Designing a minibinder against a Burkholderiales stress responsive protein

The binder covers a helical face of this stress responsive protein from Burkholderiales, along with a neighboring pocket where the helices meet strands. The first helix of the 66-residue binder lies across that face, and its C-terminal tail reaches into the pocket.

Target sequence: MLRHIVMWTLKRPEDAPKVKALLDSCKGLVPGMYEFDVGIKTEGLEANCDVVLVSTFETKDALAAYIPHPHHQGVVAQIREMAATRHVVDFNV

Starting binder: GFSFLDAESDEDYIRALYYVYRFFQAQGTTYDPNSPDDIALAKENADEIDEAMNAELYEDFFAWQA

The two are predicted to dock like this:
């Protein structure tokens, strides 16, 4: 199993719900996607990023189908206009 | 040659596959990696797909993936 985690800060933090909606539209996009959870910081709790994706793919092949997928690439094009920073880690579980 | 056939790493394969998808989208269709006809068409147009891929930076593709 492969865990794929991405965190963004946004140029305008108030755009977080819009980025979440875009990411949520990728749920179930390819076979082998299990967890695909998008979080926005909880009011009153410490956070140094605005949006997080926590996802799990069955295999590297499932991730390889997801990244170049045309729907995902359309989402990426919109997010990159709203995002200021991005951090990513992929690891085996 | 068509670089997705010669990809040495998962990242090289993922990036090459994006340009295959983009080629099909420019034709008004969506690439199906399980279609022998689509695979054959991608191979027939490998030079054009490779040219488009090599015109762009490797790091630019990976910068904002979700």
């Amino acid at each position: 199993m492969l865990r794929h985690i991405v965190m963004w800060t946004l140029k305008r933090p108030e755009d977080a719900p819009k980025v979440k909606a875009l990411l949520d539209s990728c749920k179930g996009l390819v076979p082998g996607m299990y967890e695909f959870d998008v979080g926005i910081k909880t009011e009153g709790l410490e956070a140094n990023c605005d949006v997080v994706l926590v996802s799990t793919f069955e295999t590297k092949d499932a991730l390889a189908a997801y990244i170049p997928h045309p729907h995902h690439q359309g989402v990426v094009a919109q997010i990159r206009e709203m995002a200021a920073t991005r951090h990513v880690v992929d690891f085996n579980v | 040659g068509f670089s997705f056939l010669d990809a040495e790493s998962d990242e090289d394969y993922i990036r090459a596959l994006y340009y295959v998808y983009r080629f099909f989208q420019a034709q008004g269709t969506t690439y199906d990696p399980n279609s022998p006809d689509d695979i054959a068409l991608a191979k027939e147009n490998a030079d054009e797909i490779d040219e488009a891929m090599n015109a762009e930076l490797y790091e630019d593709f990976f910068a904002w993936q979700a």

All structures and outcomes here are computed, not measured. Each round makes substitutions in the best design so far and is judged against it. Residues belong to the binder unless marked as the target's.

Problem 1. Is Y58R a predicted upgrade?

Solution. Yes, an upgrade, and it is carried forward. Neither tyrosine nor arginine keeps a steady contact with the target from this spot in the third helix, so contacts do not explain the gain.

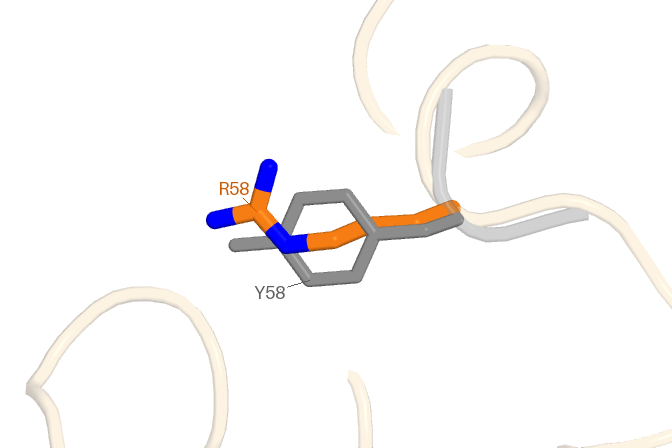
Y58R, with no target residue near enough to draw; close-ups show old side chains in gray, new ones in orange and target residues in blue. Throughout, dashed lines are the polar contacts of just the one model drawn; the text counts only contacts that most of the models share.

Problem 2. Is F61E predicted to strengthen or weaken binding?

Solution. It is predicted to weaken it greatly. F61, in the third helix, rests against target I67, and with glutamate the binder cannot be placed reliably. A charge probably suits this greasy spot poorly, or unsettles the binder's fold.

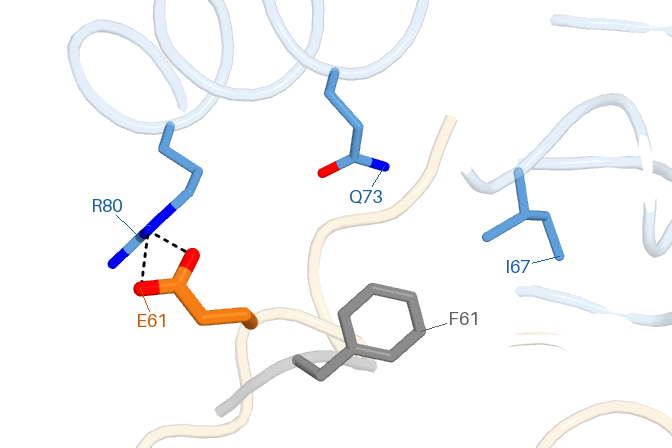
F61E beside target I67, Q73 and R80.

Problem 3. After I14R/L17Y/W64Y/A66Q, how well is the binder expected to bind?

Solution. Probably far less well. I14 and L17 cover target A64, I67 and P68, while the tail's W64 and A66 both meet target W8. The variant has no dependable placement, and with both regions altered, no single substitution can be blamed.

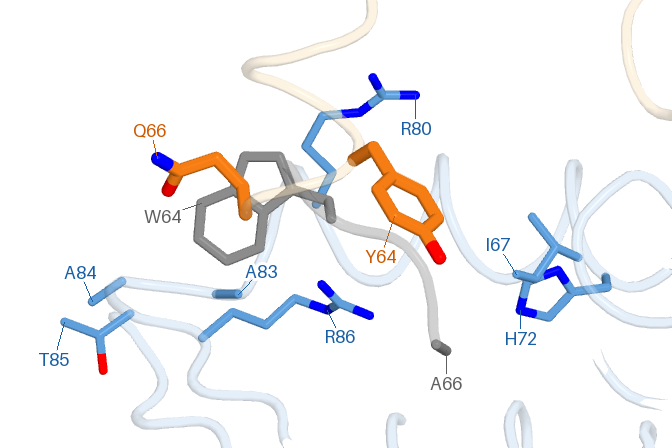
W64Y/A66Q near target H72, R80 and R86.

Problem 4. In what direction, if any, would D10E/Y13R/F61Y/F62A move predicted binding?

Solution. Steeply downward. Beforehand, D10 forms a salt bridge with target K60, Y13 and F61 touch target A64 and I67, and the F62 backbone hydrogen-bonds to target R86. The new complex is too uncertain to show which change matters.

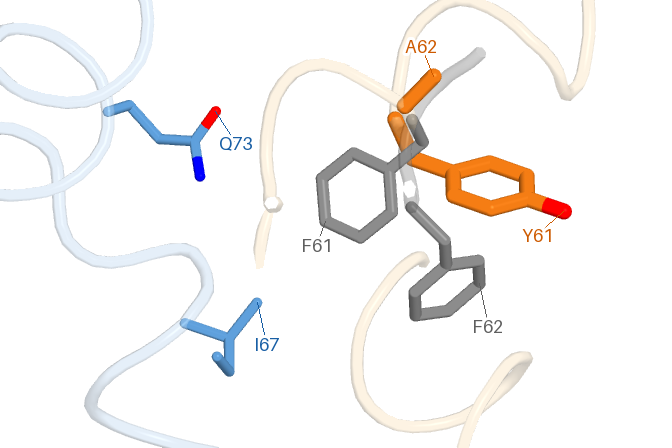
F61Y/F62A with target I67 and Q73.

Problem 5. True or false: R15Y/L17R/R58I/A66V is predicted to bind less tightly than the best design so far.

Solution. True, less tightly. Arginine at 17 trades target P68 for target A64 and a salt bridge with target D61, and Y13 gains contacts with target K60 and D61. V66 keeps its backbone hydrogen bonds and also reaches target L23, V76 and I79. However, W64 loses target W8, and Y18 loses target Q73. Positions 15 and 58 stay off the interface, though the helpful R58 is gone. New contacts need not add up to a better design.

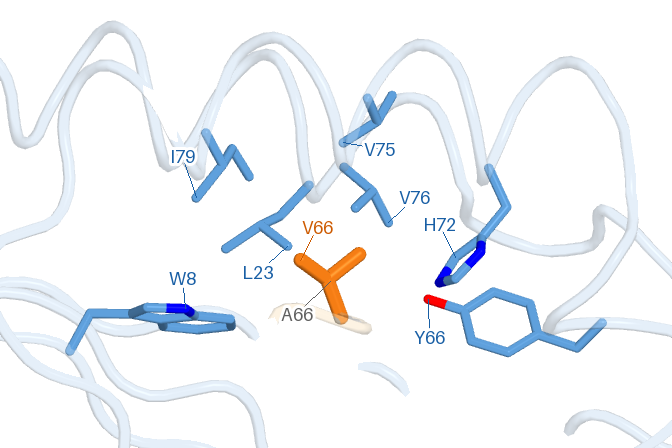
A66V among target W8, L23, H72, V76 and I79.

Problem 6. Is the target expected to be bound less tightly after I14P/L17F/F62W/A63M?

Solution. Yes, far less tightly. No reliable arrangement replaces the helix contacts with target A64, I67 and P68 or the backbone bonds from 62 and 63 to target R86. Proline may disrupt the first helix, but its effect is not isolated.

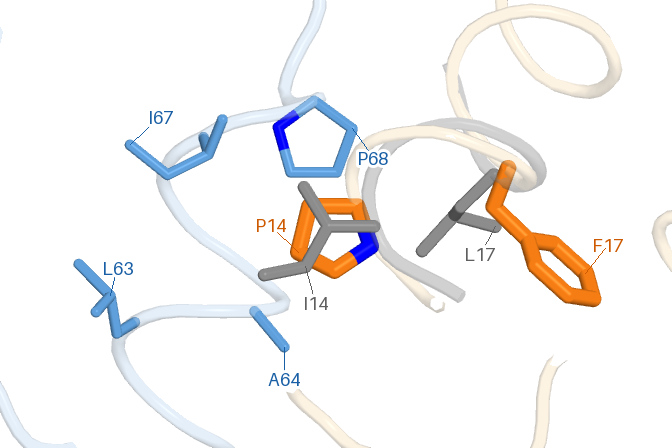
I14P/L17F laid onto the earlier design's pose, by target A64, I67 and P68.

Problem 7. Is D10E/I14E/A63G/A66S a predicted upgrade?

Solution. No, a large downgrade, with no trustworthy complex. The original residues reach from target K60 to the pocket at target W8. Putting a charge where I14 meets target A64 and I67 is one plausible cost, and a flexible glycine beside target R86 is another.

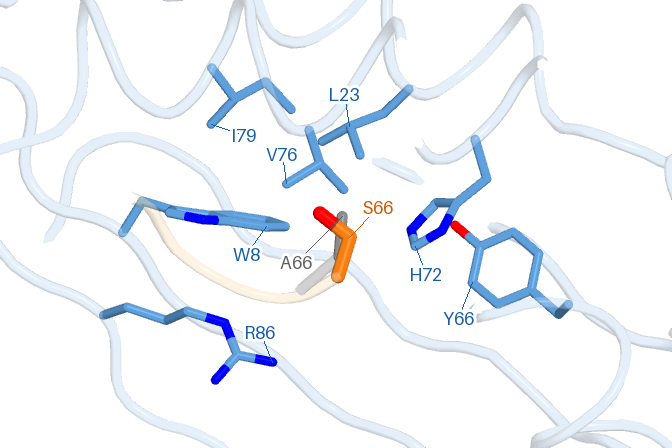
A66S among target W8, Y66 and H72.

Problem 8. Is D10T predicted to strengthen or weaken binding?

Solution. It is predicted to weaken it. Aspartate in the first helix pairs with target K60, whereas neutral threonine only grazes it. The lost salt bridge is the likely cost.

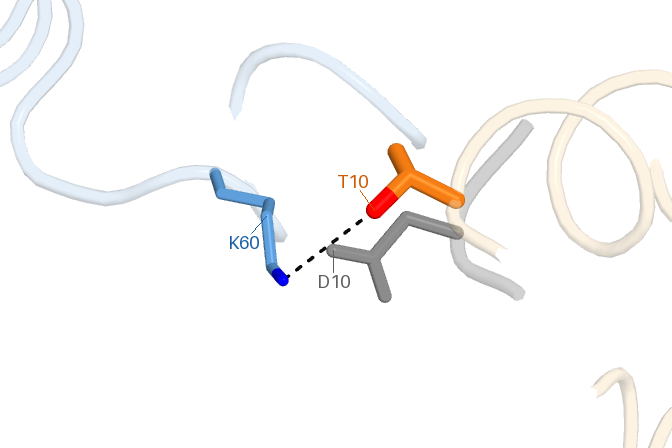
D10T beside target K60.

Problem 9. After D10E/L17A/Y21Q/F61L, how well is the binder expected to bind?

Solution. Probably much less well, and its position becomes uncertain. L17 and Y21 lie against target P68, with Y21 also on target P70, so these substitutions may strip away useful nonpolar surface. The changes facing target K60 and I67 could contribute too.

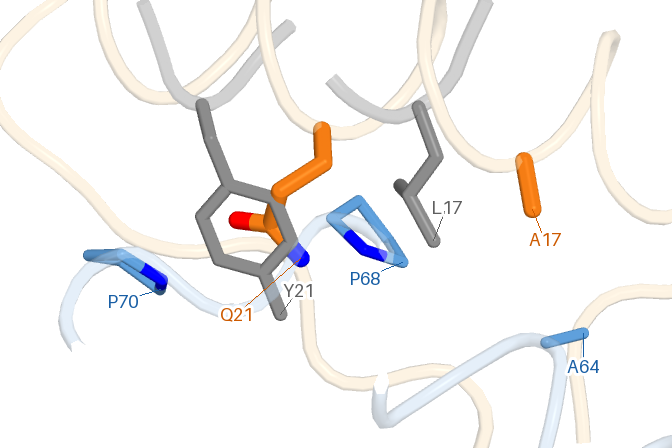
L17A/Y21Q by target A64, P68 and P70.

Problem 10. In what direction, if any, would R15Y move predicted binding?

Solution. It stays about level, and R15 is retained. Neither side chain at this first-helix position steadily touches the target, and the result suggests that round 5 suffers from its other substitutions.

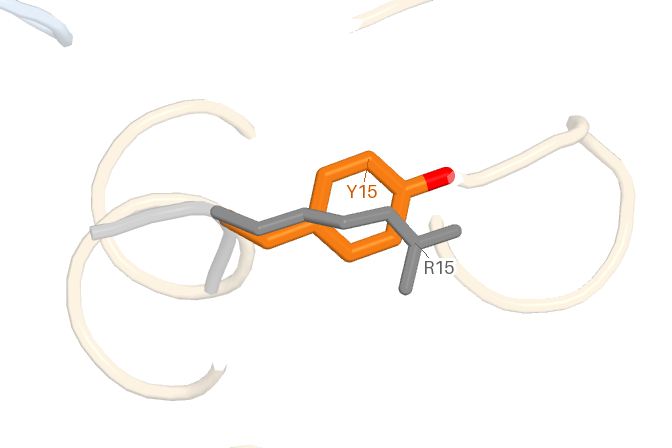
R15Y, with no target residue close enough to show.

Problem 11. True or false: F4M is predicted to bind less tightly than the best design so far.

Solution. True, less tightly. F4, in the N-terminal loop, has no lasting target contact, yet methionine leaves the binder's placement in doubt. The contacts offer no explanation.

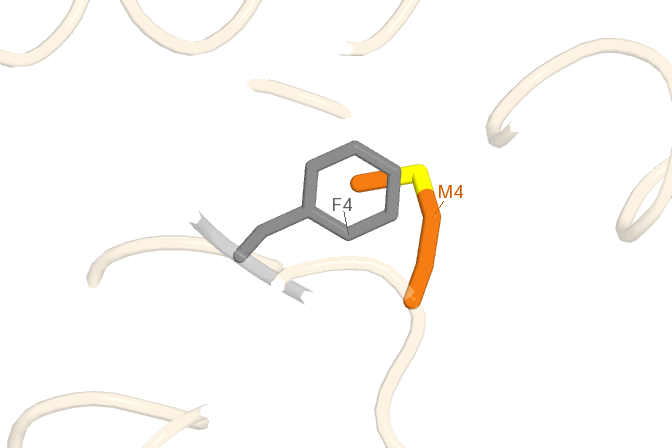
F4M laid onto the earlier design's pose, with no target residue nearby.

Problem 12. Is the target expected to be bound less tightly after Y21R?

Solution. Yes, less tightly. Tyrosine sits against target P68 and P70, while arginine merely brushes them and target A65 and H69. An aromatic face probably suits the proline rings better than a flexible, charged chain does.

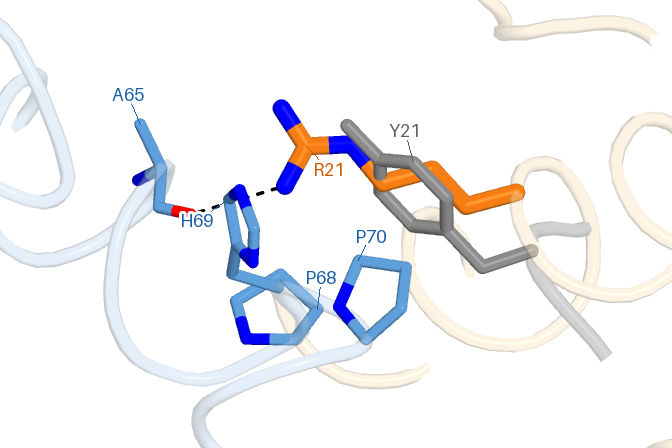
Y21R by target A65, P68, H69 and P70.

Problem 13. Is D10T/Y13R/L41I/L57D a predicted upgrade?

Solution. Yes, a large upgrade, and all four substitutions are carried forward. Position 13 in the first helix exchanges packing against target A64 for a salt bridge with target D61. T10 only skims target K60 and A64, and F61 loses target I67. Positions 41, in the second helix, and 57, in a loop, have no steady target contact before or after. Since D10T alone is unfavorable, the new bridge is an appealing explanation, but Y13R is not isolated and also appears in the losing round 4.

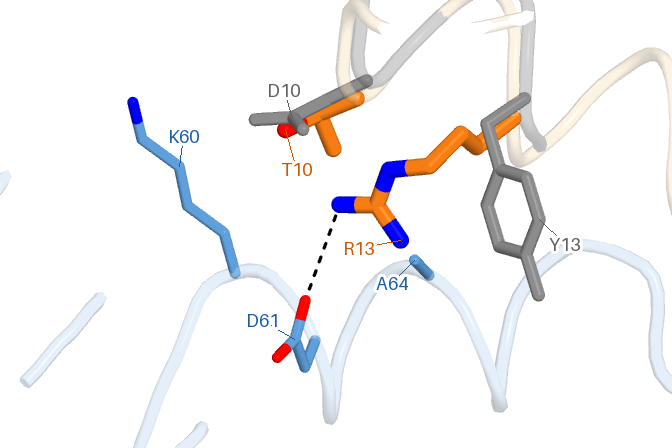
D10T/Y13R with target K60, D61 and A64.

Problem 14. Is A66N predicted to strengthen or weaken binding?

Solution. It is predicted to weaken it sharply. The terminal alanine nestles against target W8 and H72, its backbone hydrogen-bonding to target H4, Y66 and H72. Asparagine yields no convincing complex, perhaps because a larger polar side chain fits poorly among the pocket's nonpolar groups.

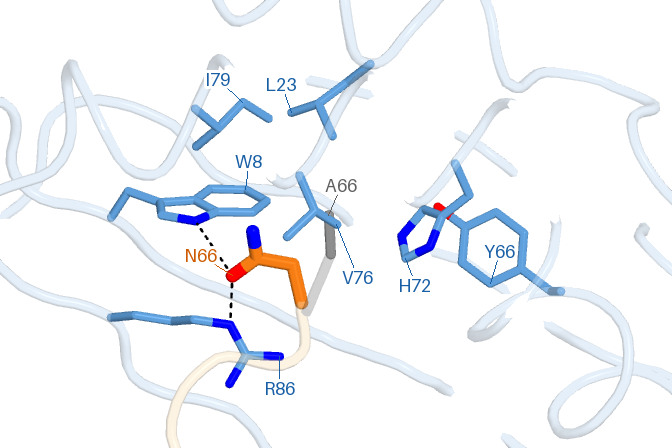
A66N among target W8, L23, Y66 and H72.

Problem 15. After T10E/Y21R/K43E/A63E, how well is the binder expected to bind?

Solution. Probably far less well, with no settled placement. Y21R is already unfavorable alone against the target's prolines. Glutamates near target K60, at the backbone contact with target R86 and at noncontacting position 43 have effects that cannot be separated.

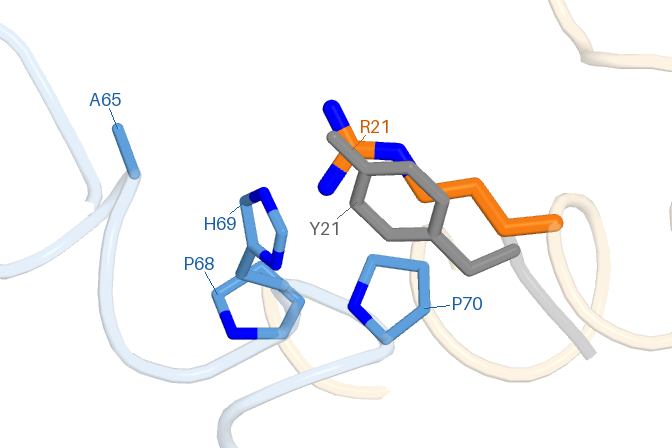
Y21R near target P68 and P70.

Problem 16. In what direction, if any, would F4M now move predicted binding?

Solution. Far downward, again without a reliable complex. Two losses at a position with no steady target contact suggest that phenylalanine supports the binder's own structure.

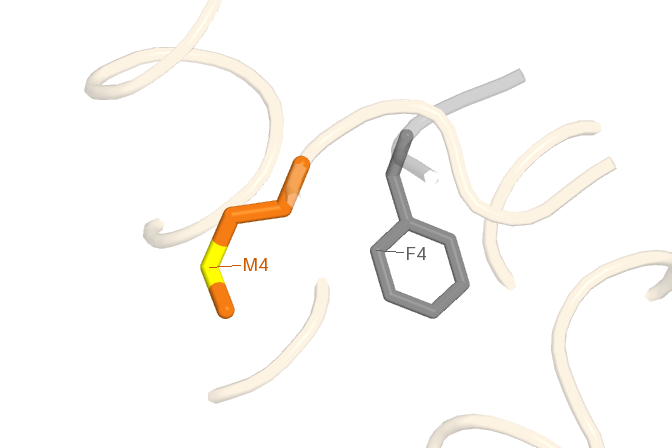
F4M overlaid on the earlier design's pose, with no target residue in range.

Problem 17. True or false: R13A/Y18H/A63L/W64Y is predicted to bind less tightly than the best design so far.

Solution. True, much less tightly, and the binder shifts. A13 cannot form the bridge to target D61, and H18 loses target Q73 and scarcely reaches target P68. L63 turns to those two residues, while the backbone bonds from 62 and 63 to target R86 vanish. Y64 keeps target R80 and R86 and gains target Q73 and V76, but gives up target W8, A83, A84 and T85. The combined losses probably outweigh the new contacts.

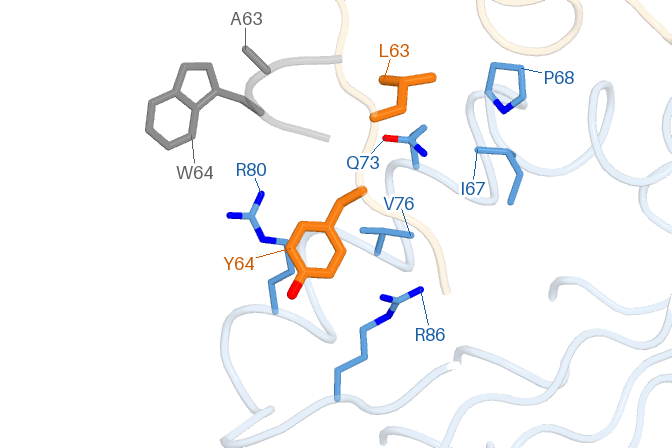
A63L/W64Y with the old binder laid onto the new pose, near target P68, Q73, V76, R80 and R86.

The best design overall comes from round 13 and carries D10T/Y13R/L41I/L57D/Y58R. It is predicted to bind far better than the start, with a confidently modelled interface.

Final binder: GFSFLDAESTEDRIRALYYVYRFFQAQGTTYDPNSPDDIAIAKENADEIDEAMNAEDREDFFAWQA

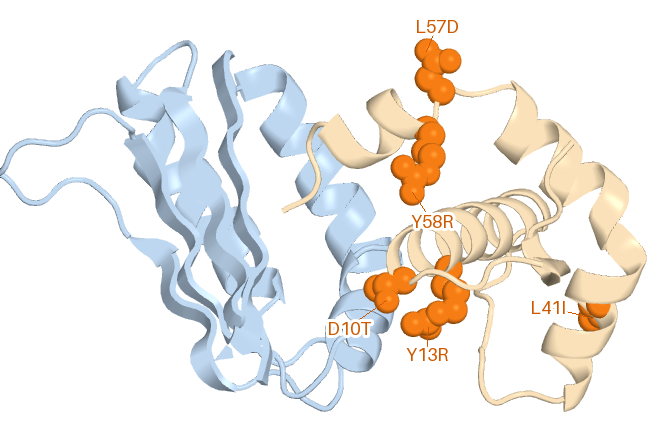
The final complex, with the target pale blue, the binder pale orange and side chains that differ from the start as orange spheres.

The predictions favor a first helix with nonpolar I14 and L17 and aromatic Y18 and Y21 over target A64, I67, P68 and P70. The best design adds arginine at 13 opposite target D61. Near the C-terminus, they favor backbone bonds from 62, 63 and 65 to target R86, a glutamine at 65 bonding to target Q73, a broad tryptophan at 64 reaching target W8, and a small alanine at 66. Several of these preferences rest only on contacts or grouped substitutions. Away from the interface, they favor keeping F4 and R58. The clearest things to avoid are glutamate at 61, arginine at 21, asparagine at 66 and methionine at 4.